# A nanobody against a ClbS/DfsB family four-helix bundle

A helical tryptophan anchors the site considered here, offering a binder both a broad aromatic face and a backbone to hydrogen-bond with. It belongs to a ClbS/DfsB family four-helix bundle protein from a Chloroflexota bacterium, and the binder is a 121-residue nanobody. All structures and outcomes below come from computation, and none has been checked at the bench.

Target sequence: MDERRMTSQEVSEAVTRERGRLMGAIRALGDRASTVRVTDEGWTAKDVLAHCIHWVGQIAWGMGARMEQPAWVAGVEGRPSADDWNARVVEHYRLASLEQVIKDFDRAADALAQETRARSDEQINATDAIPWGGNRPLWQQIGAETFDHWPEHTAAIEQAAARDR

Starting nanobody: EVQLVESGGGTVQPGGSLRLSCEVSGTDIRISNLGWDRQAPGKQRELVATILFTGETRYADSVKGRFAISRDKDKNTVYLEMNNLKPEDTAVYYCDVVYYDEDTGIFLQSWGQGTQVTVSS

Predicted starting complex, target first:
Amino acid sequence: MDERRMTSQEVSEAVTRERGRLMGAIRALGDRASTVRVTDEGWTAKDVLAHCIHWVGQIAWGMGARMEQPAWVAGVEGRPSADDWNARVVEHYRLASLEQVIKDFDRAADALAQETRARSDEQINATDAIPWGGNRPLWQQIGAETFDHWPEHTAAIEQAAARDR
Amino acid sequence: EVQLVESGGGTVQPGGSLRLSCEVSGTDIRISNLGWDRQAPGKQRELVATILFTGETRYADSVKGRFAISRDKDKNTVYLEMNNLKPEDTAVYYCDVVYYDEDTGIFLQSWGQGTQVTVSS
């Protein structure tokens, strides 16, 4: 039975590579990152980056990073969907500058990168590294919020930038 | 509801020792990341020590070799042993937990009310 594995270095390199591509696409839009729609739901590139803050931060926290709890998680009860969480974080940043969103994204992504580099190859492939992980390797959980997720966003942003011409 | 109750603070002479305790309810520390932070008057809260659910420990440079974080999983309690205390260690000490909340589907953080540690010269 084939079981895919990644080294800690491969995971760190994939996160770094796809972060660079995503941030390059954001910066290429410049001021338009806050206005050009990049998803069918009407999100801008700023909104796309904002929702990444939440999910990247969540993985980093599960791995042991110490960051200030986000304001948008306060007071929530019941069983919010992923879409509900996305809406909350996007609303939190609605009036914020792109620069503020980039700063907060960089803080979360830096924390995740630090936690990733601290893992051995055995740890990055462990399936019980985070209790909610559903028997998935840690590298796959990291990937789901980064290098297996960001490329779709990068492509959408690049396509929107081309259309806006 | 997750609650944390710190105890064990007090006043000691420089070079003295204290043991802080933090009883956690509402979540299982076997699957949570725990920590101690401190805040001196007029200063920002700073990380002191962390113990991950895996048992891995981390310390601020200012306390390495003097402080030890530990836990008793049966009592759902985290401890901070503080030795060779210095006036600079005077602060309110807070424990915290980062835990997965199955109802909301995300990690949340909760803090205790704090316990005062005073090291008088």

Numbering runs sequentially along each chain, without an antibody scheme. That tryptophan is target Trp61, which the starting nanobody meets with Asn33 of CDR1 and Val98, Phe107 and Gln109 of CDR3. Each candidate carries nanobody substitutions and is compared with the parent, the best design up to that point.

## Tyr100 to Leu

Tyr100, in CDR3, rests against target Trp132. Leucine here is predicted to impair binding, and the parent stays. It still reaches Trp132, but a branched aliphatic group may match the flat indole less well than a ring does.

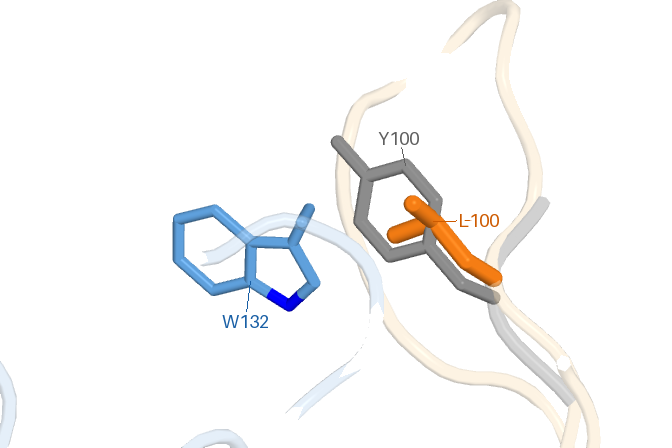
Tyr100 to Leu beside target Trp132, with the old side chain gray, the new one orange and target residues blue. Throughout, dashed lines are the polar contacts of just the one model drawn; the discussion ignores those that don't recur across predictions.

## Thr104 to Arg

Thr104, in CDR3, leans on target Pro80 and hydrogen-bonds to target Trp85 through its own backbone. With arginine, predicted affinity rises, and this becomes the parent. Arg104 keeps both contacts, packs against target Val76 and Trp85, and hydrogen-bonds to the Val76 backbone. The longer reach to that carbonyl probably helps, although nanobody Ile106 loses touch with target His54.

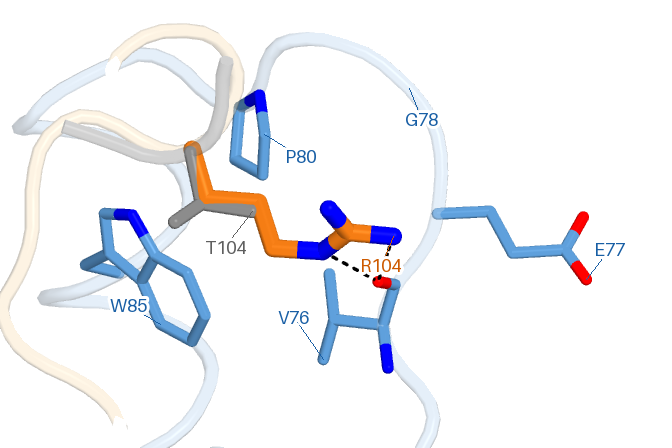
Thr104 to Arg among target Val76, Pro80 and Trp85.

## Ser32 to Gly

Ser32, in CDR1, has no persistent contact with the target. The calculation is indifferent to glycine, so serine stays. Gly32 makes no steady contact either.

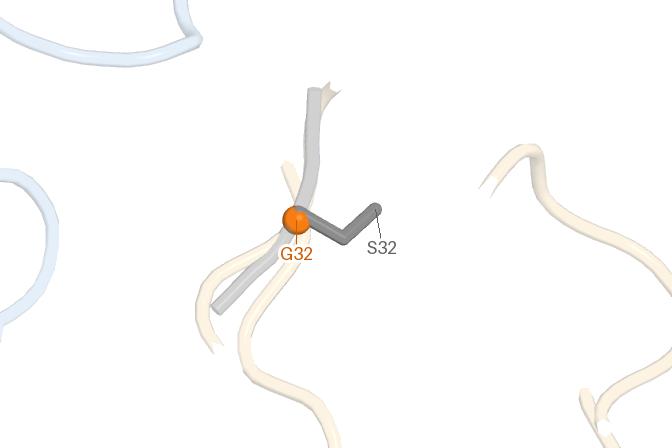
Ser32 to Gly, with no target residue near enough to draw.

## Arg104 to Ile

Arg104 lies across target Val76, Pro80 and Trp85. Isoleucine is disfavored by the calculation and is dropped. The packing and the backbone bond to Trp85 survive, but the bond to the Val76 backbone is gone, which suggests that packing alone is not enough here.

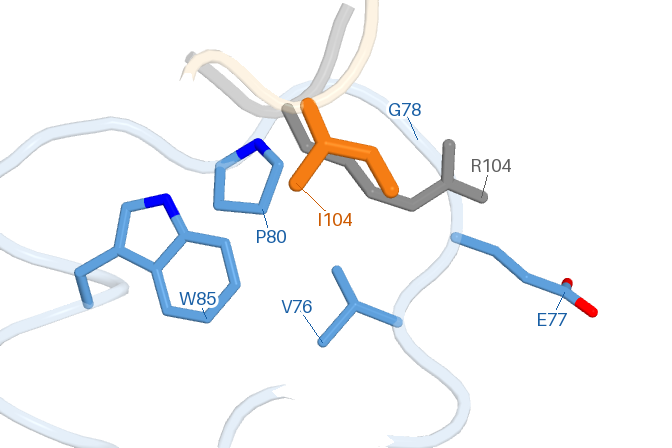
Arg104 to Ile near target Val76, Pro80 and Trp85.

## Asp103 to Trp and Ile106 to Leu

In CDR3, Asp103 forms a salt bridge with target Arg79, while Ile106 sits against target Gln58, Val73 and Trp85. Predicted affinity falls sharply, leaving the parent in place. Trp103 packs against target Gly78 and Arg79 and bonds to the Gly78 backbone; Leu106 keeps the same neighbors. The lost charge pair is a plausible cause, but neither substitution is tested alone.

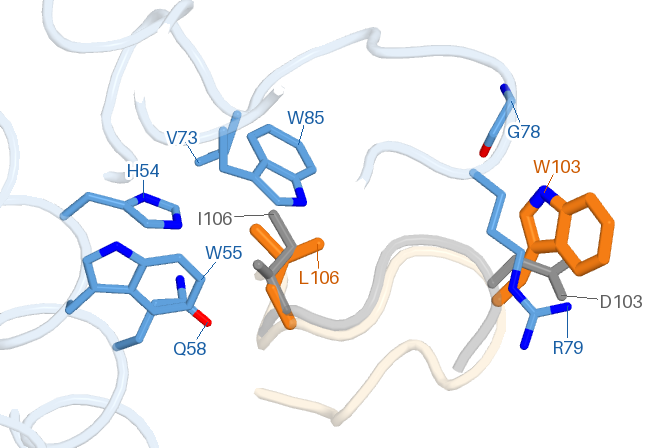
Asp103 to Trp and Ile106 to Leu, with target Gln58, Val73, Gly78, Arg79 and Trp85.

## Thr50 to Glu and Tyr100 to Thr

Thr50, in CDR2, grazes target Arg66, and Tyr100 contacts target Trp132. The pair is strongly disfavored by the calculation and is discarded. The model cannot place this candidate reliably, so there are no contacts to interpret.

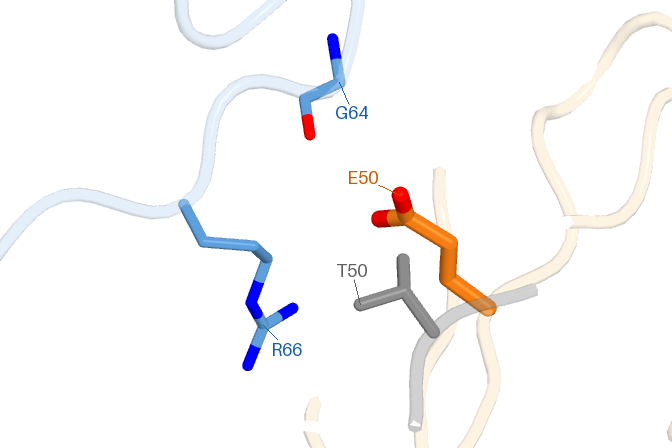
Thr50 to Glu near target Gly64 and Arg66.

## Gly35 to Trp, Leu52 to Gln and Arg104 to His

Gly35 in CDR1 brushes target Arg66, Leu52 in CDR2 brushes target Met63 and Gly64, and Arg104 engages target Val76, Pro80 and Trp85. Together the substitutions are predicted to impair binding severely, and none is kept.

His104 preserves the arginine's contacts, Gln52 remains peripheral, and Trp35 packs against Arg66. Nanobody Asp96 loses its salt bridge to Arg66, and nanobody Arg58 its bond to the Gly64 backbone. Crowding by the new indole is one possible explanation.

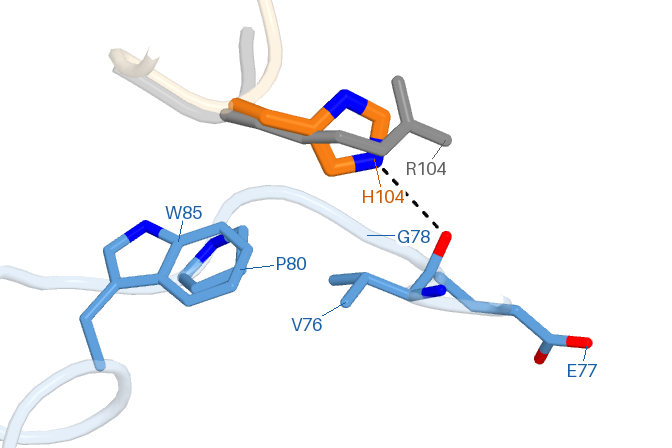
Arg104 to His alongside target Val76, Pro80 and Trp85.

## Arg104 to Ile and Gln109 to Leu

Arg104 bonds to the backbone of target Val76, while Gln109, in CDR3, packs against target Trp61 and Gln69. Predicted affinity falls, and the parent holds. Leu109 retains the glutamine's contacts, including a backbone bond to Gln69. Ile104 lacks the Val76 bond and leaves target Pro80, and nanobody Asp103 loses its salt bridge. Since Ile104 alone is disfavored, Leu109 need not be responsible.

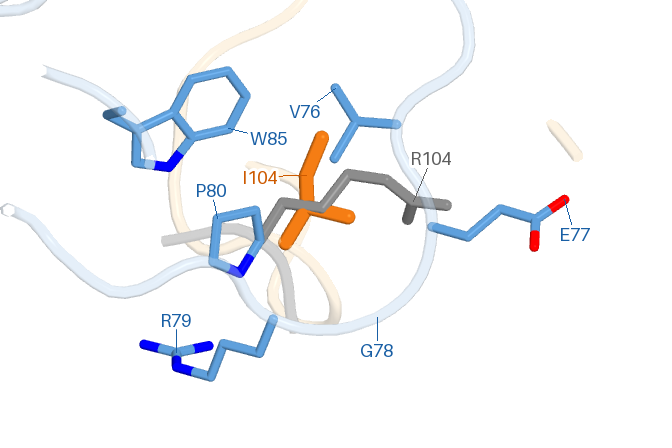
Arg104 to Ile with target Val76, Arg79, Pro80 and Trp85.

## Leu52 to Ser

Leu52 only skims target Met63 and Gly64. Serine is predicted to impair binding, so leucine stays. Ser52 has no steady target contact; nanobody Arg58 also loses its bond to Gly64, and Gln109 its packing on target Trp61. The leucine may help position other interface residues.

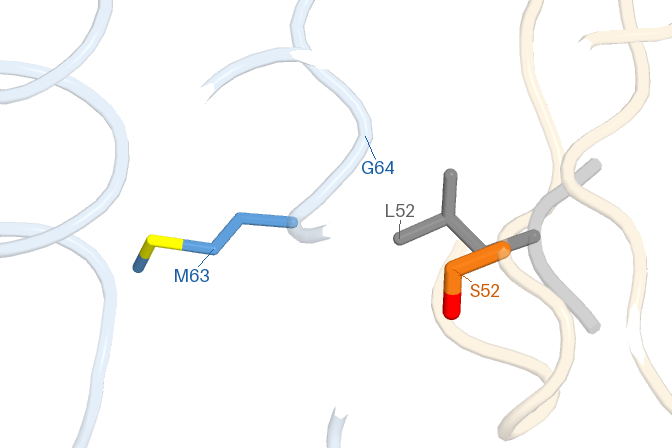
Leu52 to Ser near target Met63 and Gly64.

## Asp28 to Asn and Ser32 to Gly

Neither of these CDR1 residues touches the target consistently. The combination is favored by the calculation and becomes the parent.

Asn28 stays clear of the target, and Gly32 just reaches target Pro131. Nanobody Arg30, Phe53 and Thr54 gain packing against target Pro131, Asp128 and Ala129, respectively, while Tyr100 leaves target Trp132. Glycine alone made no difference, so Asn28 seems to contribute, perhaps by letting a less acidic, more flexible CDR1 settle closer.

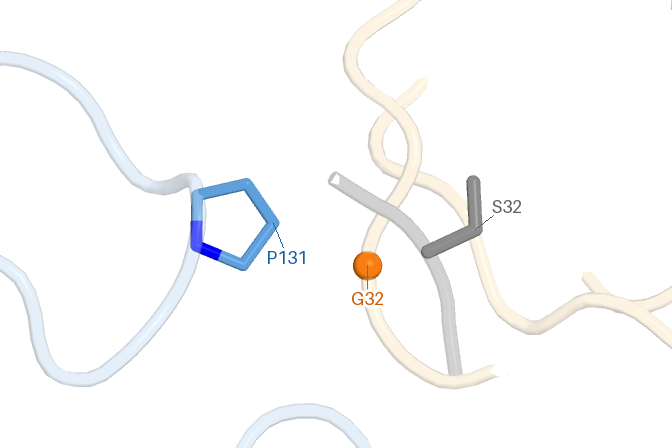
Ser32 to Gly beside target Pro131.

## Phe53 to Tyr and Thr54 to Asp

In CDR2, Phe53 covers the target loop from Asp128 to Pro131, and Thr54 touches target Ala129. Predicted affinity is essentially unchanged, and the parent is retained. Tyr53 covers the same stretch, consistent with the ring doing the work, while Asp54 makes only glancing contacts.

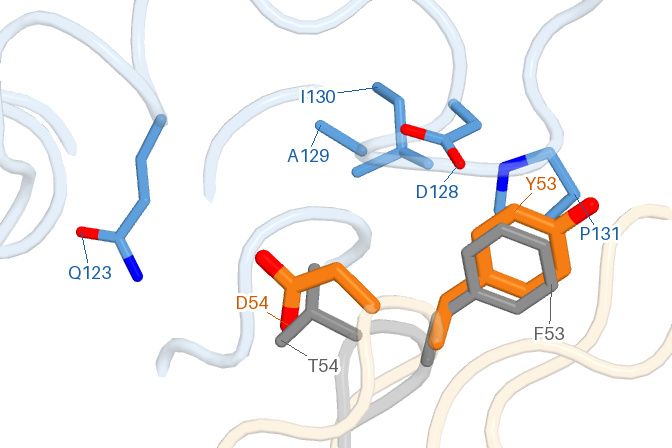
Phe53 to Tyr and Thr54 to Asp, with target Gln123 and Asp128 through Pro131.

## Asp96 to Trp, Arg104 to Lys and Phe107 to Val

All three lie in CDR3. Asp96 pairs with target Arg66, and Arg104 bonds to target Val76 and Trp85. Phe107 packs against target Gln58, Gly62 and Ile130 through Trp132, with a backbone bond to Gln58. This candidate is predicted to improve binding and takes over as parent.

Trp96 gives up the salt bridge and merely grazes Arg66. Lys104 keeps both hydrogen bonds. Val107 keeps its backbone bond and packs against target Gln58, Trp61 and Trp132, while nanobody Arg30 and Tyr100 also gain contact with Trp132. The smaller valine may make room for them, but no single substitution can be credited.

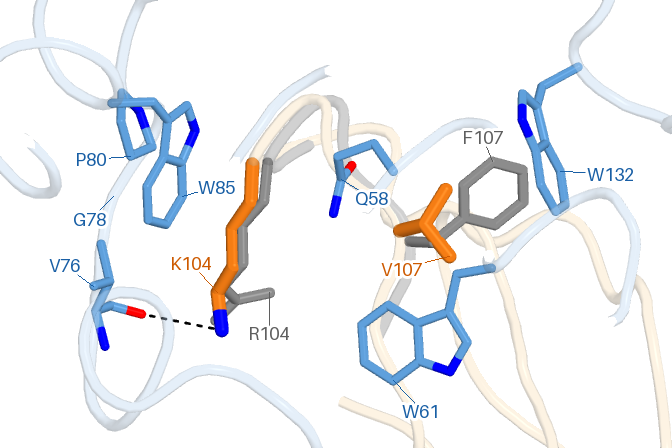
Phe107 to Val and Arg104 to Lys, with target Gln58, Trp61, Val76, Pro80, Trp85 and Trp132.

## Gly32 to Ser

Gly32 now lightly touches target Pro131 and Trp132. Restoring serine makes predicted affinity fall, so glycine stays. Ser32 has no steady contact, nanobody Arg30 leaves both those residues, and nanobody Asn33 loses its bond to the backbone of target Trp61. Glycine apparently permits a close CDR1 approach in this background, although the same exchange was neutral earlier.

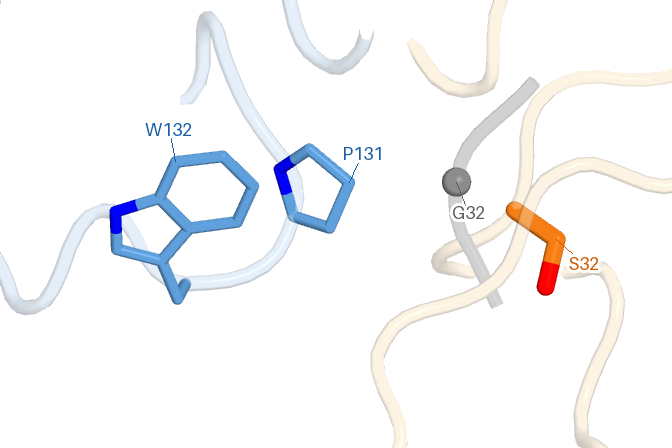
Gly32 to Ser near target Pro131 and Trp132.

## Trp96 to Phe

Trp96 makes only marginal contact with target Arg66. The calculation has no clear preference between the rings, and tryptophan remains. Phe96 is equally marginal, so ring size seems to matter little here.

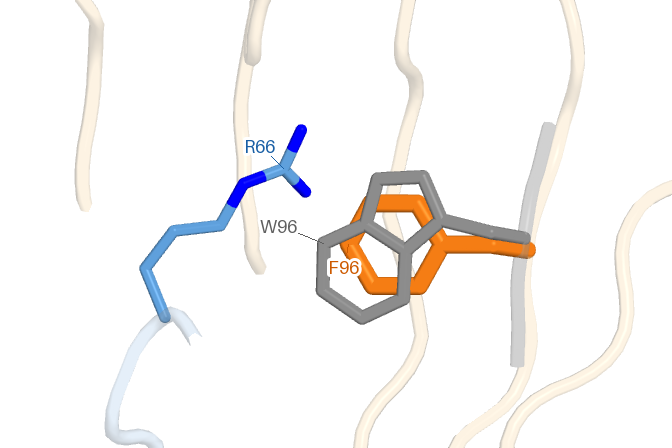
Trp96 to Phe next to target Arg66.

## Gly32 to Asp and Arg58 to Ile

Gly32 skirts target Pro131 and Trp132. Nanobody Arg58, in CDR2, bonds to the backbone of target Gly64 and pairs with target Glu115, despite the like charge of target Arg119 nearby. The candidate is disfavored by the calculation and set aside.

Asp32 packs against target Gly62, Pro131 and Trp132, but Ile58 has no steady contact, and nanobody Asn33 again loses its Trp61 bond. Either substitution could be costly; the new packing seemingly does not repay the lost polar interactions.

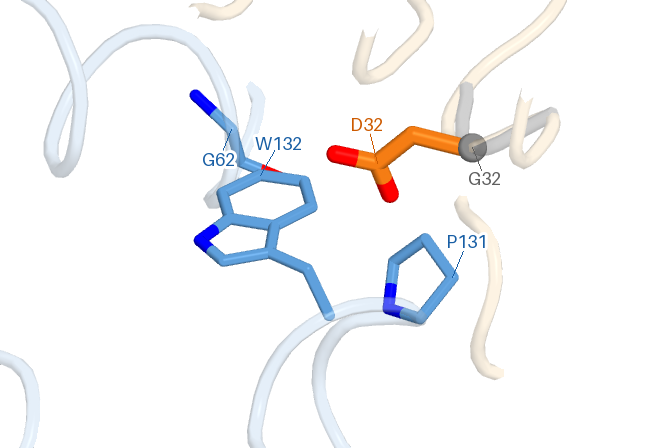
Gly32 to Asp among target Gly62, Pro131 and Trp132.

## Ile31 to Val, Leu52 to Phe and Ile106 to Phe

Ile31, in CDR1, grazes target Pro131, and Leu52 grazes target Met63, Gly64 and Arg119. Ile106 nestles against target Trp55, Gln58, Val73 and Trp85. Predicted affinity falls steeply, and the parent stands.

Val31 and Phe52 keep their faint contacts, while Phe106 trades Trp55 for target His54. Nanobody Arg30, Asn33 and Phe53 each lose a contact. The added bulk may shift the nanobody, though the contacts do not single out a cause.

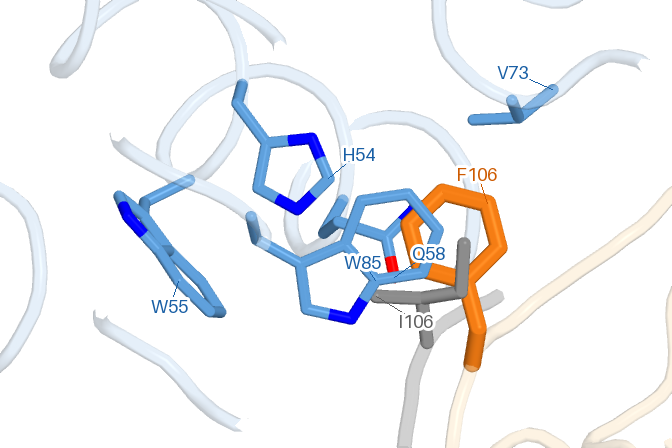
Ile106 to Phe with target His54, Trp55, Gln58, Val73 and Trp85.

## Leu52 to Glu

Leu52 sits at the fringe of target Met63, Gly64 and Arg119. Glutamate is predicted to impair binding and is not adopted. It forms no salt bridge with Arg119, nanobody Asn33 loses its bonds to target Trp61 and Gly62, and nanobody Phe53 leaves target Ile130. As with serine, the cost looks indirect.

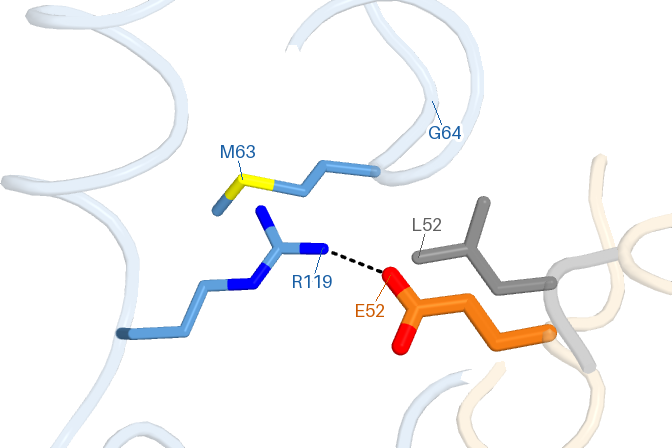
Leu52 to Glu near target Met63, Gly64 and Arg119.

## The resulting design

The best design overall carries Asp28 to Asn, Ser32 to Gly, Asp96 to Trp, Thr104 to Lys (by way of Arg) and Phe107 to Val. Its predicted binding is far better than that of the starting nanobody, and its interface is modelled with confidence.

Final sequence: EVQLVESGGGTVQPGGSLRLSCEVSGTNIRIGNLGWDRQAPGKQRELVATILFTGETRYADSVKGRFAISRDKDKNTVYLEMNNLKPEDTAVYYCWVVYYDEDKGIVLQSWGQGTQVTVSS

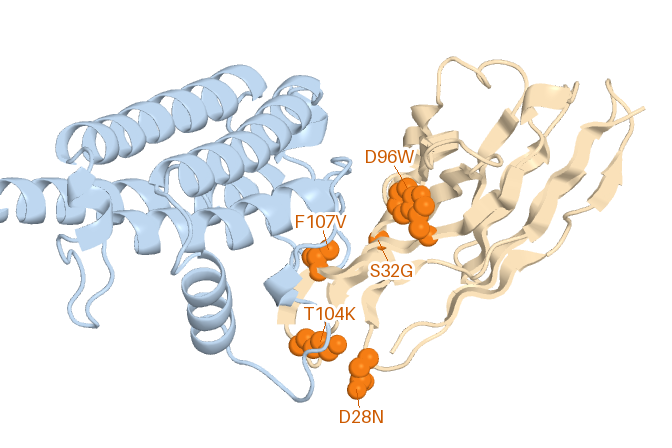
The final complex, with the target pale blue, the nanobody pale orange and side chains that differ from the start as orange spheres.

## What the predictions favor against this target

CDR3 carries much of the interface. The predictions favor a long hydrogen-bond donor, Arg or Lys, at 104 to reach the backbone of target Val76, and Tyr over Leu at 100 beside target Trp132. The best design also keeps Asp103 paired with target Arg79, and sets aliphatic Val98, Ile106, Val107 and Leu108 against the surface around target Gln58, Trp61, Val73 and Trp85.

In CDR1, they favor Gly32 together with Asn28, with Asn33 bonded to the backbone of target Trp61 and Gly62. In CDR2, the preferred arrangement has Leu52, an aromatic ring at 53 over the target's Asp128 to Pro131 loop, and Arg58 paired with target Glu115. Position 96 accepts Trp or Phe, and in the final model it is nanobody Asp37 that pairs with target Arg66.

The clearest things to avoid are Ile at 104, Leu at 100, Ser or Glu at 52, and a return to Ser32 in the final background. Candidates with Trp35, Glu50, Trp103 or Phe106 are strongly disfavored too, but each carries other substitutions, so those warnings are less certain.